Mutating a minibinder against Hymenobacter exo-alpha-sialidase

The target is an exo-alpha-sialidase from Hymenobacter, possibly a single domain of it.

Target sequence: MKPTYLLLMTGLVAASCQKQAAVEPAEVPDPNWVKLEISTEFSSDAAYSVAGDLDRTLLVATKQKVYASSDQGKTWRESHDFNGPVPGLLQRHDTVFALTFTQTNALGQTVASFADIYTADFGTTWHYTAENYAYDEYRTMSRPIGLVTTAATTTYRIRENSKPMPNSTSRLNTASDLLRLAGAVQKELGLPARHYLNNLHLDAQNRLYVAASGLRFDATTGEAIPPEKGKKQPAILYVSRQPHP

Starting binder sequence: GIEAFLSEFDLEDLMEEFLEKFFEGTDLLPTLRSARLEFKMYVRFVIKEKFPDFSPEQTNFYIEVLMLQFKDSFEDDVKEYVKEKGLEKRLKPD

Structure prediction before any mutation:
Amino acid sequence: MKPTYLLLMTGLVAASCQKQAAVEPAEVPDPNWVKLEISTEFSSDAAYSVAGDLDRTLLVATKQKVYASSDQGKTWRESHDFNGPVPGLLQRHDTVFALTFTQTNALGQTVASFADIYTADFGTTWHYTAENYAYDEYRTMSRPIGLVTTAATTTYRIRENSKPMPNSTSRLNTASDLLRLAGAVQKELGLPARHYLNNLHLDAQNRLYVAASGLRFDATTGEAIPPEKGKKQPAILYVSRQPHP
Amino acid sequence: GIEAFLSEFDLEDLMEEFLEKFFEGTDLLPTLRSARLEFKMYVRFVIKEKFPDFSPEQTNFYIEVLMLQFKDSFEDDVKEYVKEKGLEKRLKPD
């Protein structure tokens, strides 16, 4: 019965394009999350790190570059070519340090480190950190990757998932989970779609930002959804509509 | 020139001063890879302190001149310092 109704809908020849739209409807805005897309020169990209605020200027690291938006993610300008992903952006007031290396700290946490350059004008110009900071100061700059904690001690964390690769000891990354930890209580938060998640950010209003790969995963099967022919998979940034204290 | 620039440094002292700072005190776990990256940051700082009138282009050029002096010895120098100071457990694999 349902396949017959779908065939009837496709019986409208011009509506074959409408059948694709009807089968794959335009995304409905999520009540909890704003979805921002960063189109780059790559057919497939990801957001790796975030600094700033939706209400002012956002900096988002992608596969090769950092992009800036001053209009709530409606448009993006190229800020700096890092020739690779920047795992962390560390904000101190209006200064943002690019943390271009990944290390482990003494607590066993994965952190972004190596604050070699910074911007004090939200990505218009970049400067070597040694020009204005003592070595003992900038050598300590780091921030956790995929882990943020509010002043109220609530922690948000990315949980990575994987499955075995055939004929290999390696594992294939699958869709990540977003977790909220408050005291002993752990709760999974939902996003509008299933993605591999790279990092988290909290702004001054405790909006939660989630840096995601453009690749999506089927919510039922857990399998990666192939890109539609001729469609890009842009870098994705989810921003919570409400504070996450 | 290059000879005059290099004459301002005792290369053994420069490496030892760096390694003392590198192992002194962060919560980051040291590796050879992180040591090499931090050494470049340290060299930039030292050049800026010694030669504040260098342009950014001059600073970048002389960073590479100085890093070249350690191209083949850096890892051995780090490992030797670690052994001499008993820091073997501090230096983590990459």

All structures and binding changes here are computed predictions, not measurements.

Round 1 puts phenylalanine in place of Glu38 in binder helix 3, where the glutamate hydrogen-bonds to target Tyr135 and forms a salt bridge with target Arg139. According to the prediction, this variant binds worse than the starting design, which remains the current lead. The new ring rests against target Phe114, Tyr135 and Arg139, while binder Phe45 loses touch with target Tyr135. Aromatic packing probably cannot repay the loss of the acid's polar interactions.

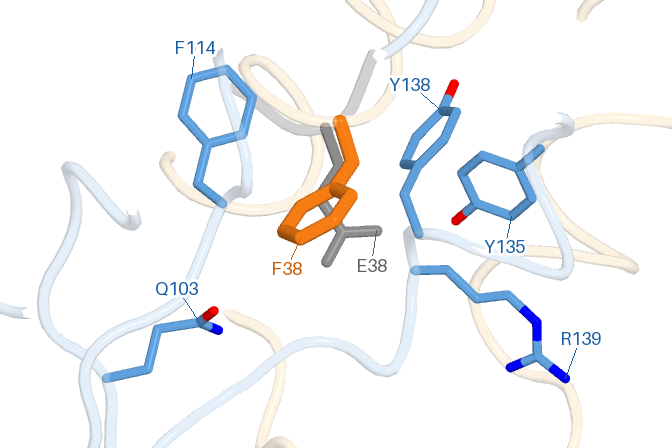
Phenylalanine (orange) in place of binder Glu38 (gray), with target Gln103, Phe114, Tyr135, Tyr138 and Arg139 in blue. The close-ups each come from a single predicted structure, whose polar contacts are dashed; the discussion ignores those that don't recur across predictions.

Round 2 tries threonine in place of Ser73, a binder helix 4 residue with no stable target contact. The modeled complex suggests that binding is essentially unchanged, and the serine stays. Threonine does not engage the target either, so its extra methyl group likely has little to act on.

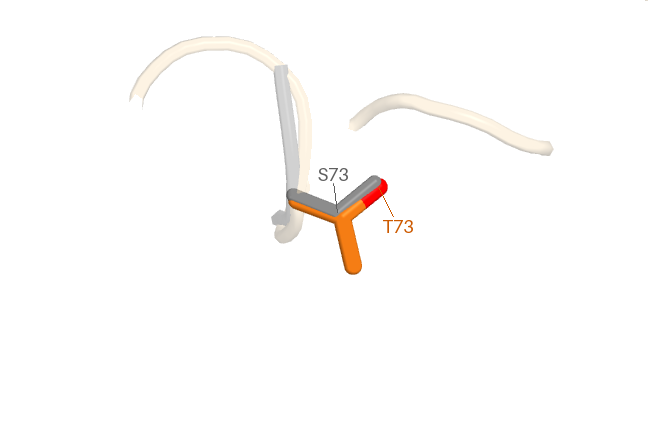
Threonine in place of binder Ser73, with no target residue near enough to draw.

Round 3 places tryptophan at binder Leu29, in the loop between helices 2 and 3. The leucine shares a backbone-to-backbone hydrogen bond with target Thr104 and lies against Thr104, Asn105 and Ala106. In a word, the predicted binding is worse, and by a wide margin, so the mutation is dropped. The variant cannot be placed reliably on the target, leaving its contacts unknown. The bulky indole may not fit where the two backbones must come close.

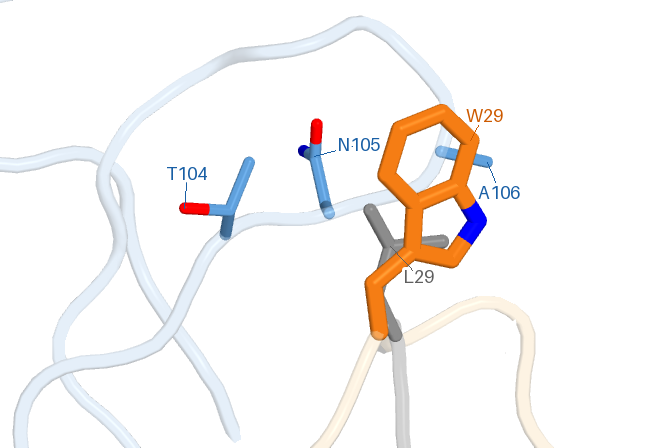
Tryptophan in place of binder Leu29, with target Thr104, Asn105 and Ala106.

Round 4 tests leucine in place of Phe22 in binder helix 2, a residue linked to target Arg139 by a backbone hydrogen bond. All told, the variant is predicted to bind more strongly, and it becomes the current lead. Leu22 only grazes that arginine, and binder Phe45 loses its contact with target Ala134. The contacts do not explain the gain, though a smaller side chain may let the helix settle more comfortably.

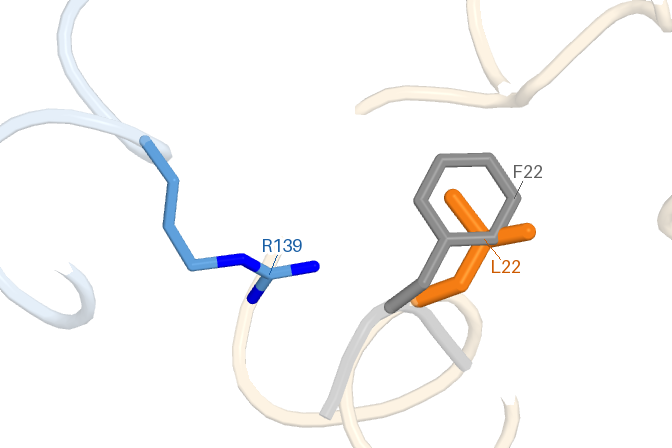
Leucine in place of binder Phe22, with target Arg139.

Round 5 introduces valine in place of Thr59, which sits in binder helix 4 without a lasting target contact. After this mutation, the binder is expected to hold on about as tightly as the current lead, which is retained. The valine also stays clear of the target, so trading a hydroxyl for a methyl seems to matter little here.

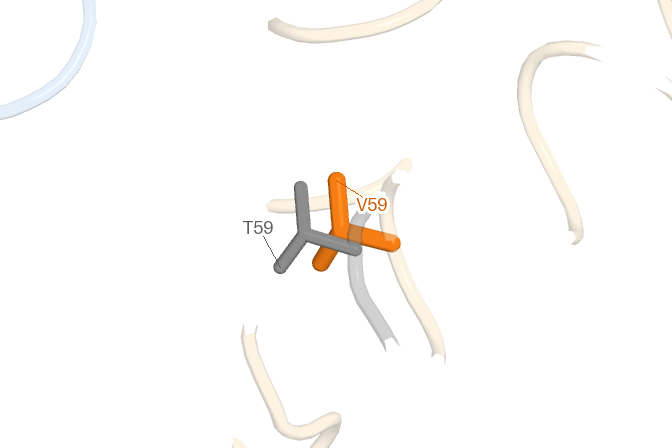
Valine in place of binder Thr59, with no target residue close enough to show.

Round 6 puts tyrosine in place of Glu24, a binder loop residue with a backbone hydrogen bond to target Arg139. Following the mutation, computed binding is about as strong as before, and the glutamate stays. Tyrosine keeps the same bond, which may be why such a different side chain is tolerated.

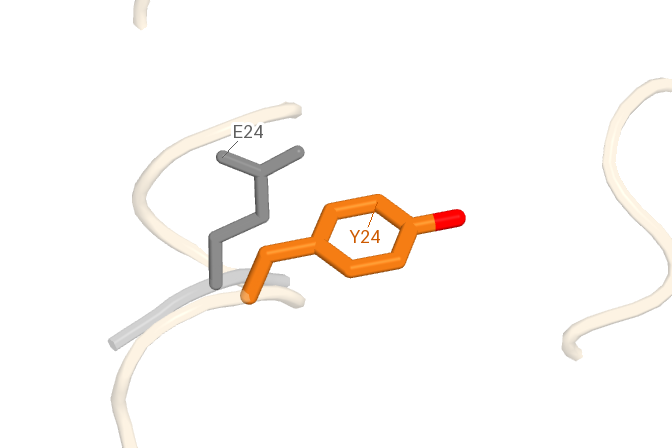
Tyrosine in place of binder Glu24, with no target residue drawn.

Round 7 tries asparagine in place of Leu28. This binder loop residue lightly brushes target Gln103, Thr104, Asn105, Val111, Ser113, Arg139 and Ser142. The prediction has the variant binding far worse than the current lead, and it is set aside. Asn28 gains a hydrogen bond to target Gln103, but binder Leu29 loses its backbone hydrogen bond to that residue and its packing against target Thr104. Leu28 may help seat the loop so that its neighbor can make these contacts.

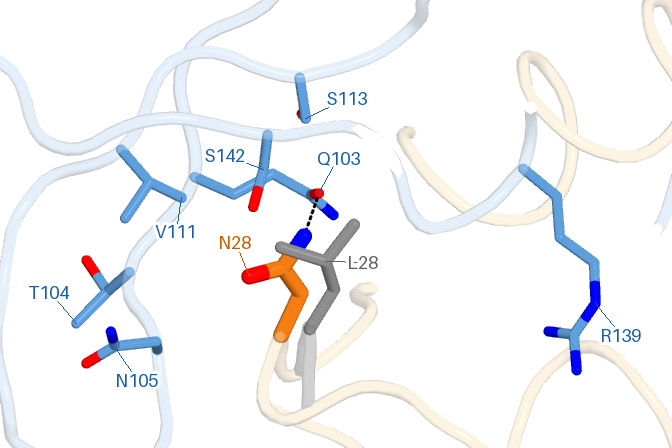
Asparagine in place of binder Leu28, with target residues including Gln103, Thr104 and Val111.

Round 8 tests serine in place of the same Leu28, with its light contacts around target Gln103 and Val111. The modeling suggests much looser binding than with the current lead, so leucine stays. No trustworthy binding arrangement emerges. Serine is small and polar, and plausibly cannot supply the nonpolar bulk that positions the loop.

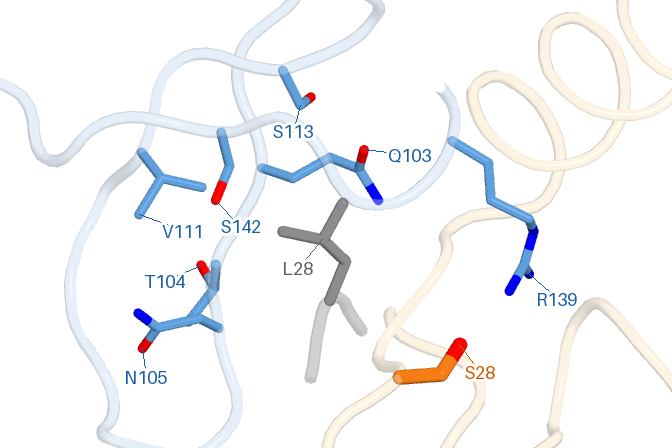
Serine in place of binder Leu28, laid onto the earlier design's pose, with target residues including Gln103, Val111 and Ser113.

Round 9 puts phenylalanine in place of binder Leu28, against the same stretch of target surface. The predicted outcome, in short, is far worse, and the current lead stands. The ring presses on target Gln103, Asn105, Val111, Thr140 and Ser142, yet binder Leu29 loses the same contacts as in round 7. Since polar, small and aromatic replacements all fare badly, the position seems to depend on leucine's size and shape, beyond hydrophobicity alone.

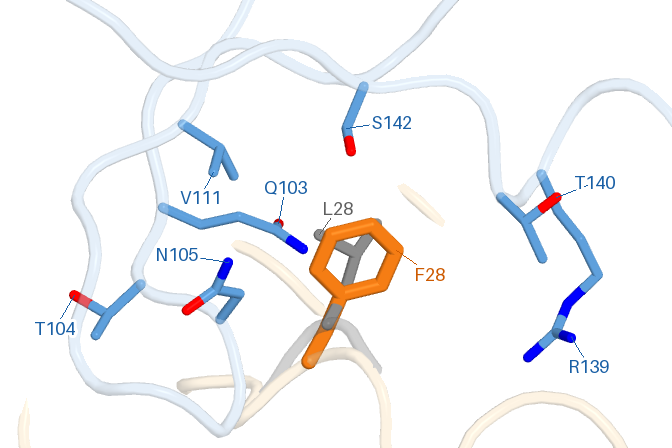
Phenylalanine in place of binder Leu28, with target residues including Gln103, Asn105, Val111, Thr140 and Ser142.

Round 10 introduces tyrosine in place of Pro30, a binder loop residue that just reaches target Gln103. Overall, the variant is predicted to bind more weakly and is not kept. Tyr30 lies against the glutamine, but binder Ser34 loses its hydrogen bond to it, binder Arg33 leaves target Phe101, and binder Leu29 leaves target Ala106. These losses may outweigh the gains, which include binder Asp27 meeting target Ala106.

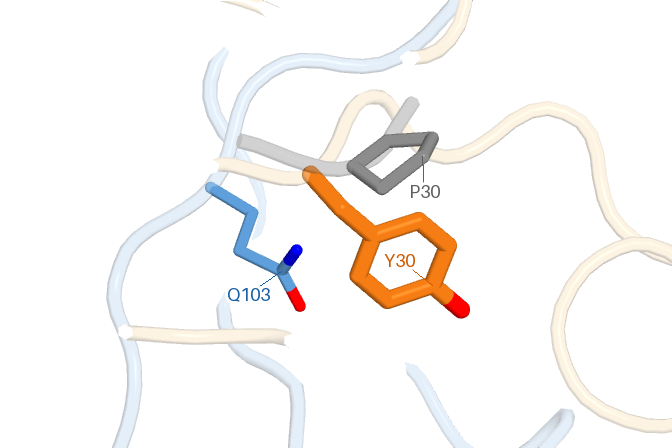
Tyrosine in place of binder Pro30, with target Gln103.

Round 11 tries lysine in place of binder Glu38, which touches and hydrogen-bonds to target Tyr135 and pairs with target Arg139. After the mutation, the binder is expected to hold on far more loosely than the current lead, so glutamate stays. There is no dependable model of the complex, but a positive charge beside the arginine would likely turn attraction into repulsion. Together with round 1, this points to a preference for an acid here.

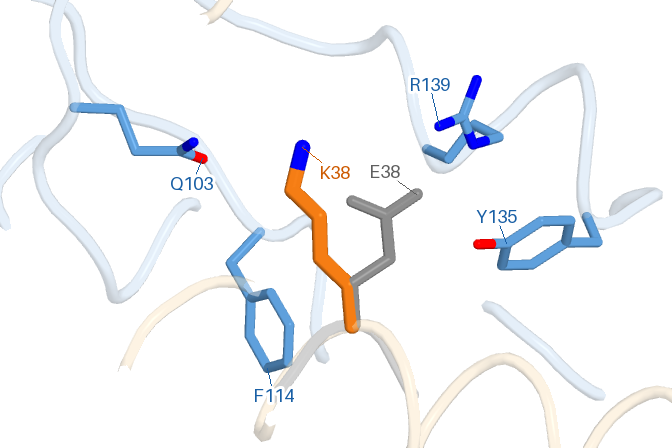
Lysine in place of binder Glu38, laid onto the earlier design's pose, with target Gln103, Phe114, Tyr135 and Arg139.

Round 12 puts asparagine in place of Gly1, at the binder's N-terminus, where there is no consistent target contact. Following this mutation, predicted binding is stronger, and the variant becomes the current lead. Asn1 makes no stable contact either, although binder Met41 now reaches target Asp116 and binder Phe45 regains target Ala134. Any effect is presumably indirect, and the contacts do not show how it arises.

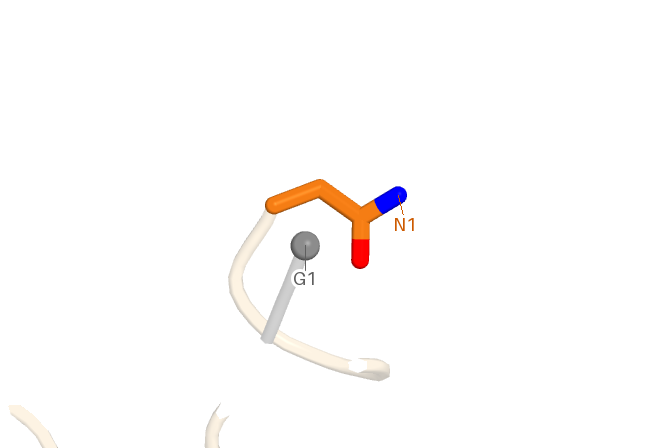
Asparagine in place of binder Gly1, with no target residue near enough to draw.

Round 13 restores phenylalanine in place of binder Leu22, which only skims target Arg139. According to the prediction, this variant binds worse than the current lead, so leucine is carried forward. Phe22 recovers its backbone hydrogen bond to the arginine and other contacts appear, while binder Met41 loses target Asp116. The result agrees with round 4: leucine seems to fit better even though phenylalanine brings additional contacts.

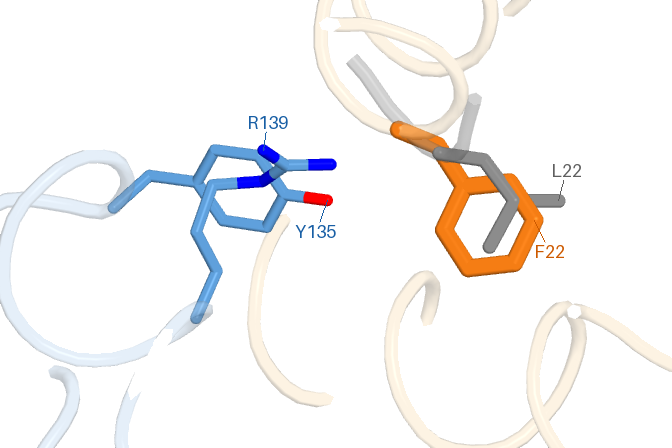
Phenylalanine in place of binder Leu22, with target Tyr135 and Arg139.

Round 14 tests proline in place of Leu32, early in binder helix 3 and without a persistent target contact. The modeled complex suggests tighter binding, making this variant the current lead. Pro32 also stays off the target, and binder Arg33 loses its contact with target Phe101, so the interface offers no clear explanation. Proline restricts the backbone and is often tolerated near the start of a helix, where it might steady the preceding loop.

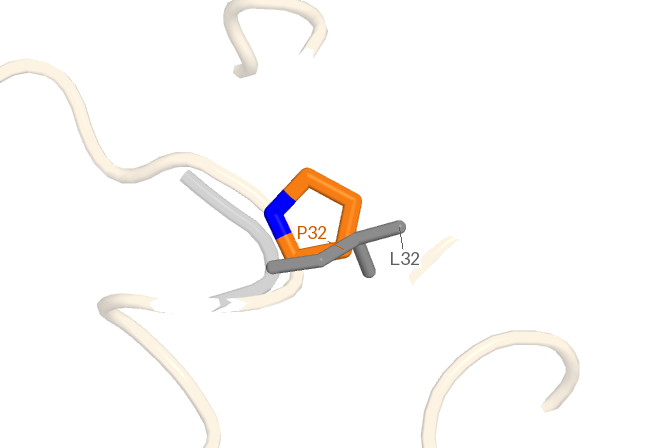
Proline in place of binder Leu32, with no target residue close enough to show.

Round 15 returns to tyrosine in place of binder Pro30, which still only grazes target Gln103. In a word, the prediction is better, and the variant becomes the current lead. As in round 10, Tyr30 rests on the glutamine and binder Ser34 loses its hydrogen bond. This time, however, binder Leu29 gains a backbone hydrogen bond to target Gln103, and binder Glu38 gains a hydrogen bond to target Tyr135. The background now includes Asn1 and Pro32. The nearby Pro32 may supply rigidity that Pro30 once provided, but no variant separates its influence from that of Asn1.

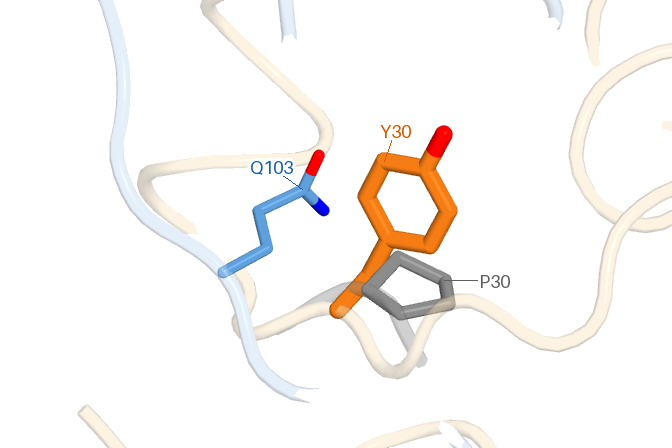
Tyrosine in place of binder Pro30, beside target Gln103.

Round 16 puts leucine in place of Phe45 in binder helix 3, where the ring lies against target Ala134 and Tyr135. All told, the variant is computed to bind much more weakly and is discarded. Leu45 retains only the tyrosine contact. Binder Met41 also loses target Asp116, and binder Glu24 loses a salt bridge to target Arg139. The broad ring probably spans this part of the target in a way that supports contacts farther away.

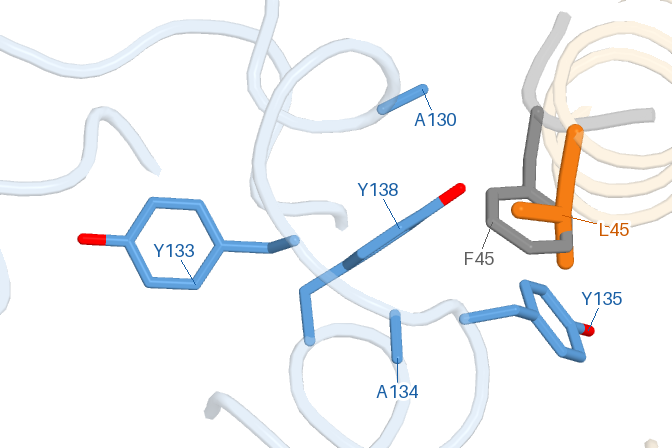
Leucine in place of binder Phe45, with target Ala130, Tyr133, Ala134, Tyr135 and Tyr138.

Round 17 tries tryptophan in place of Lys21 in binder helix 2. The lysine forms a salt bridge with target Asp136, lies along target Tyr135 and Arg139, and shares a backbone hydrogen bond with that arginine despite their like charges. After this mutation, the binder is predicted to hold on far more loosely than the current lead, so lysine stays. Trp21 touches all of these residues and hydrogen-bonds to the aspartate, but cannot pair with its charge. Binder Glu24 also loses its hydrogen bond and salt bridge to target Arg139. Lost charge pairing and added bulk likely both contribute.

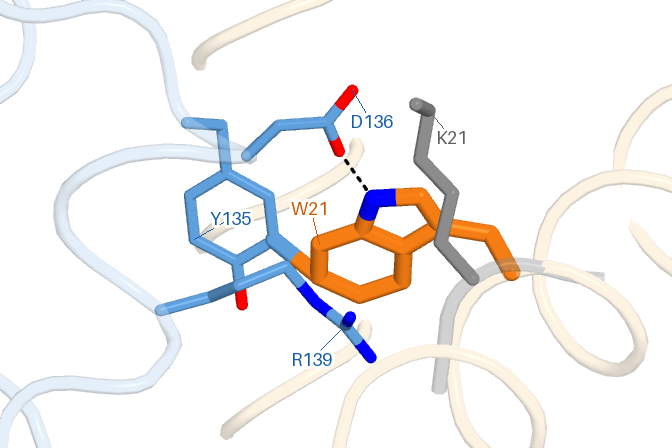
Tryptophan in place of binder Lys21, with target Tyr135, Asp136 and Arg139.

The best design overall is the lead from round 15, carrying asparagine in place of Gly1, leucine in place of Phe22, tyrosine in place of Pro30 and proline in place of Leu32. It is predicted to bind far better than the starting design, and its interface is modeled with confidence.

Final binder sequence: NIEAFLSEFDLEDLMEEFLEKLFEGTDLLYTPRSARLEFKMYVRFVIKEKFPDFSPEQTNFYIEVLMLQFKDSFEDDVKEYVKEKGLEKRLKPD

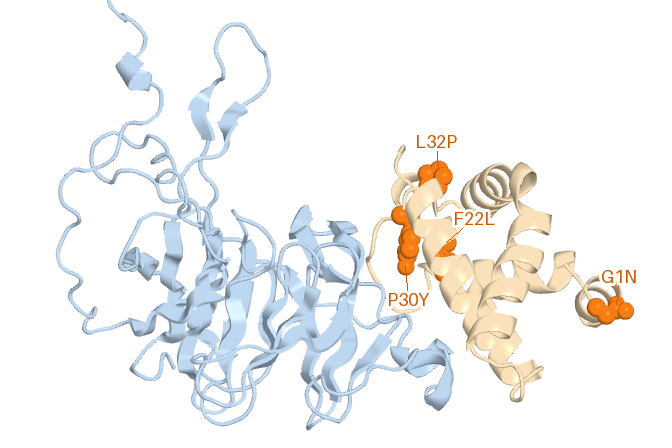
The whole final complex, with the target in pale blue, the binder in pale orange and the side chains that differ from the start as orange spheres.

The predictions favor a binder whose loop runs closely along target Gln103 to Ala106, with backbone hydrogen bonds from binder Asp27 and Leu29. Leucine is preferred at binder positions 28 and 29 over every replacement tried. Tyrosine at binder position 30 packs against target Gln103, but helps only in the background containing Asn1 and Pro32, so a rejected mutation can be worth revisiting after other changes.

Around target Tyr135, the predictions favor complementary charges: binder Lys21 for target Asp136, and an acid at binder position 38 near target Tyr135 and Arg139. In the final model, binder Glu38 hydrogen-bonds to the tyrosine, while binder Glu24, which earlier tolerates tyrosine, supplies the salt bridge to the arginine. An aromatic ring is favored at binder position 45, over target Ala134 and Tyr135, and leucine is favored over phenylalanine at binder position 22. Binder Ser34, Leu37, Met41, Tyr42 and Arg44 cover a largely aromatic surface that includes target Phe101, Phe114, Tyr128, Tyr135 and Tyr138, though their preferences are untested.

The changes to avoid, by these predictions, are removing the charge at binder position 21 or 38, putting polar or bulkier residues at 28, placing tryptophan at 29, and trading the ring at 45 for leucine. Extra contacts at a mutated residue are a poor guide to predicted binding when neighboring residues lose theirs.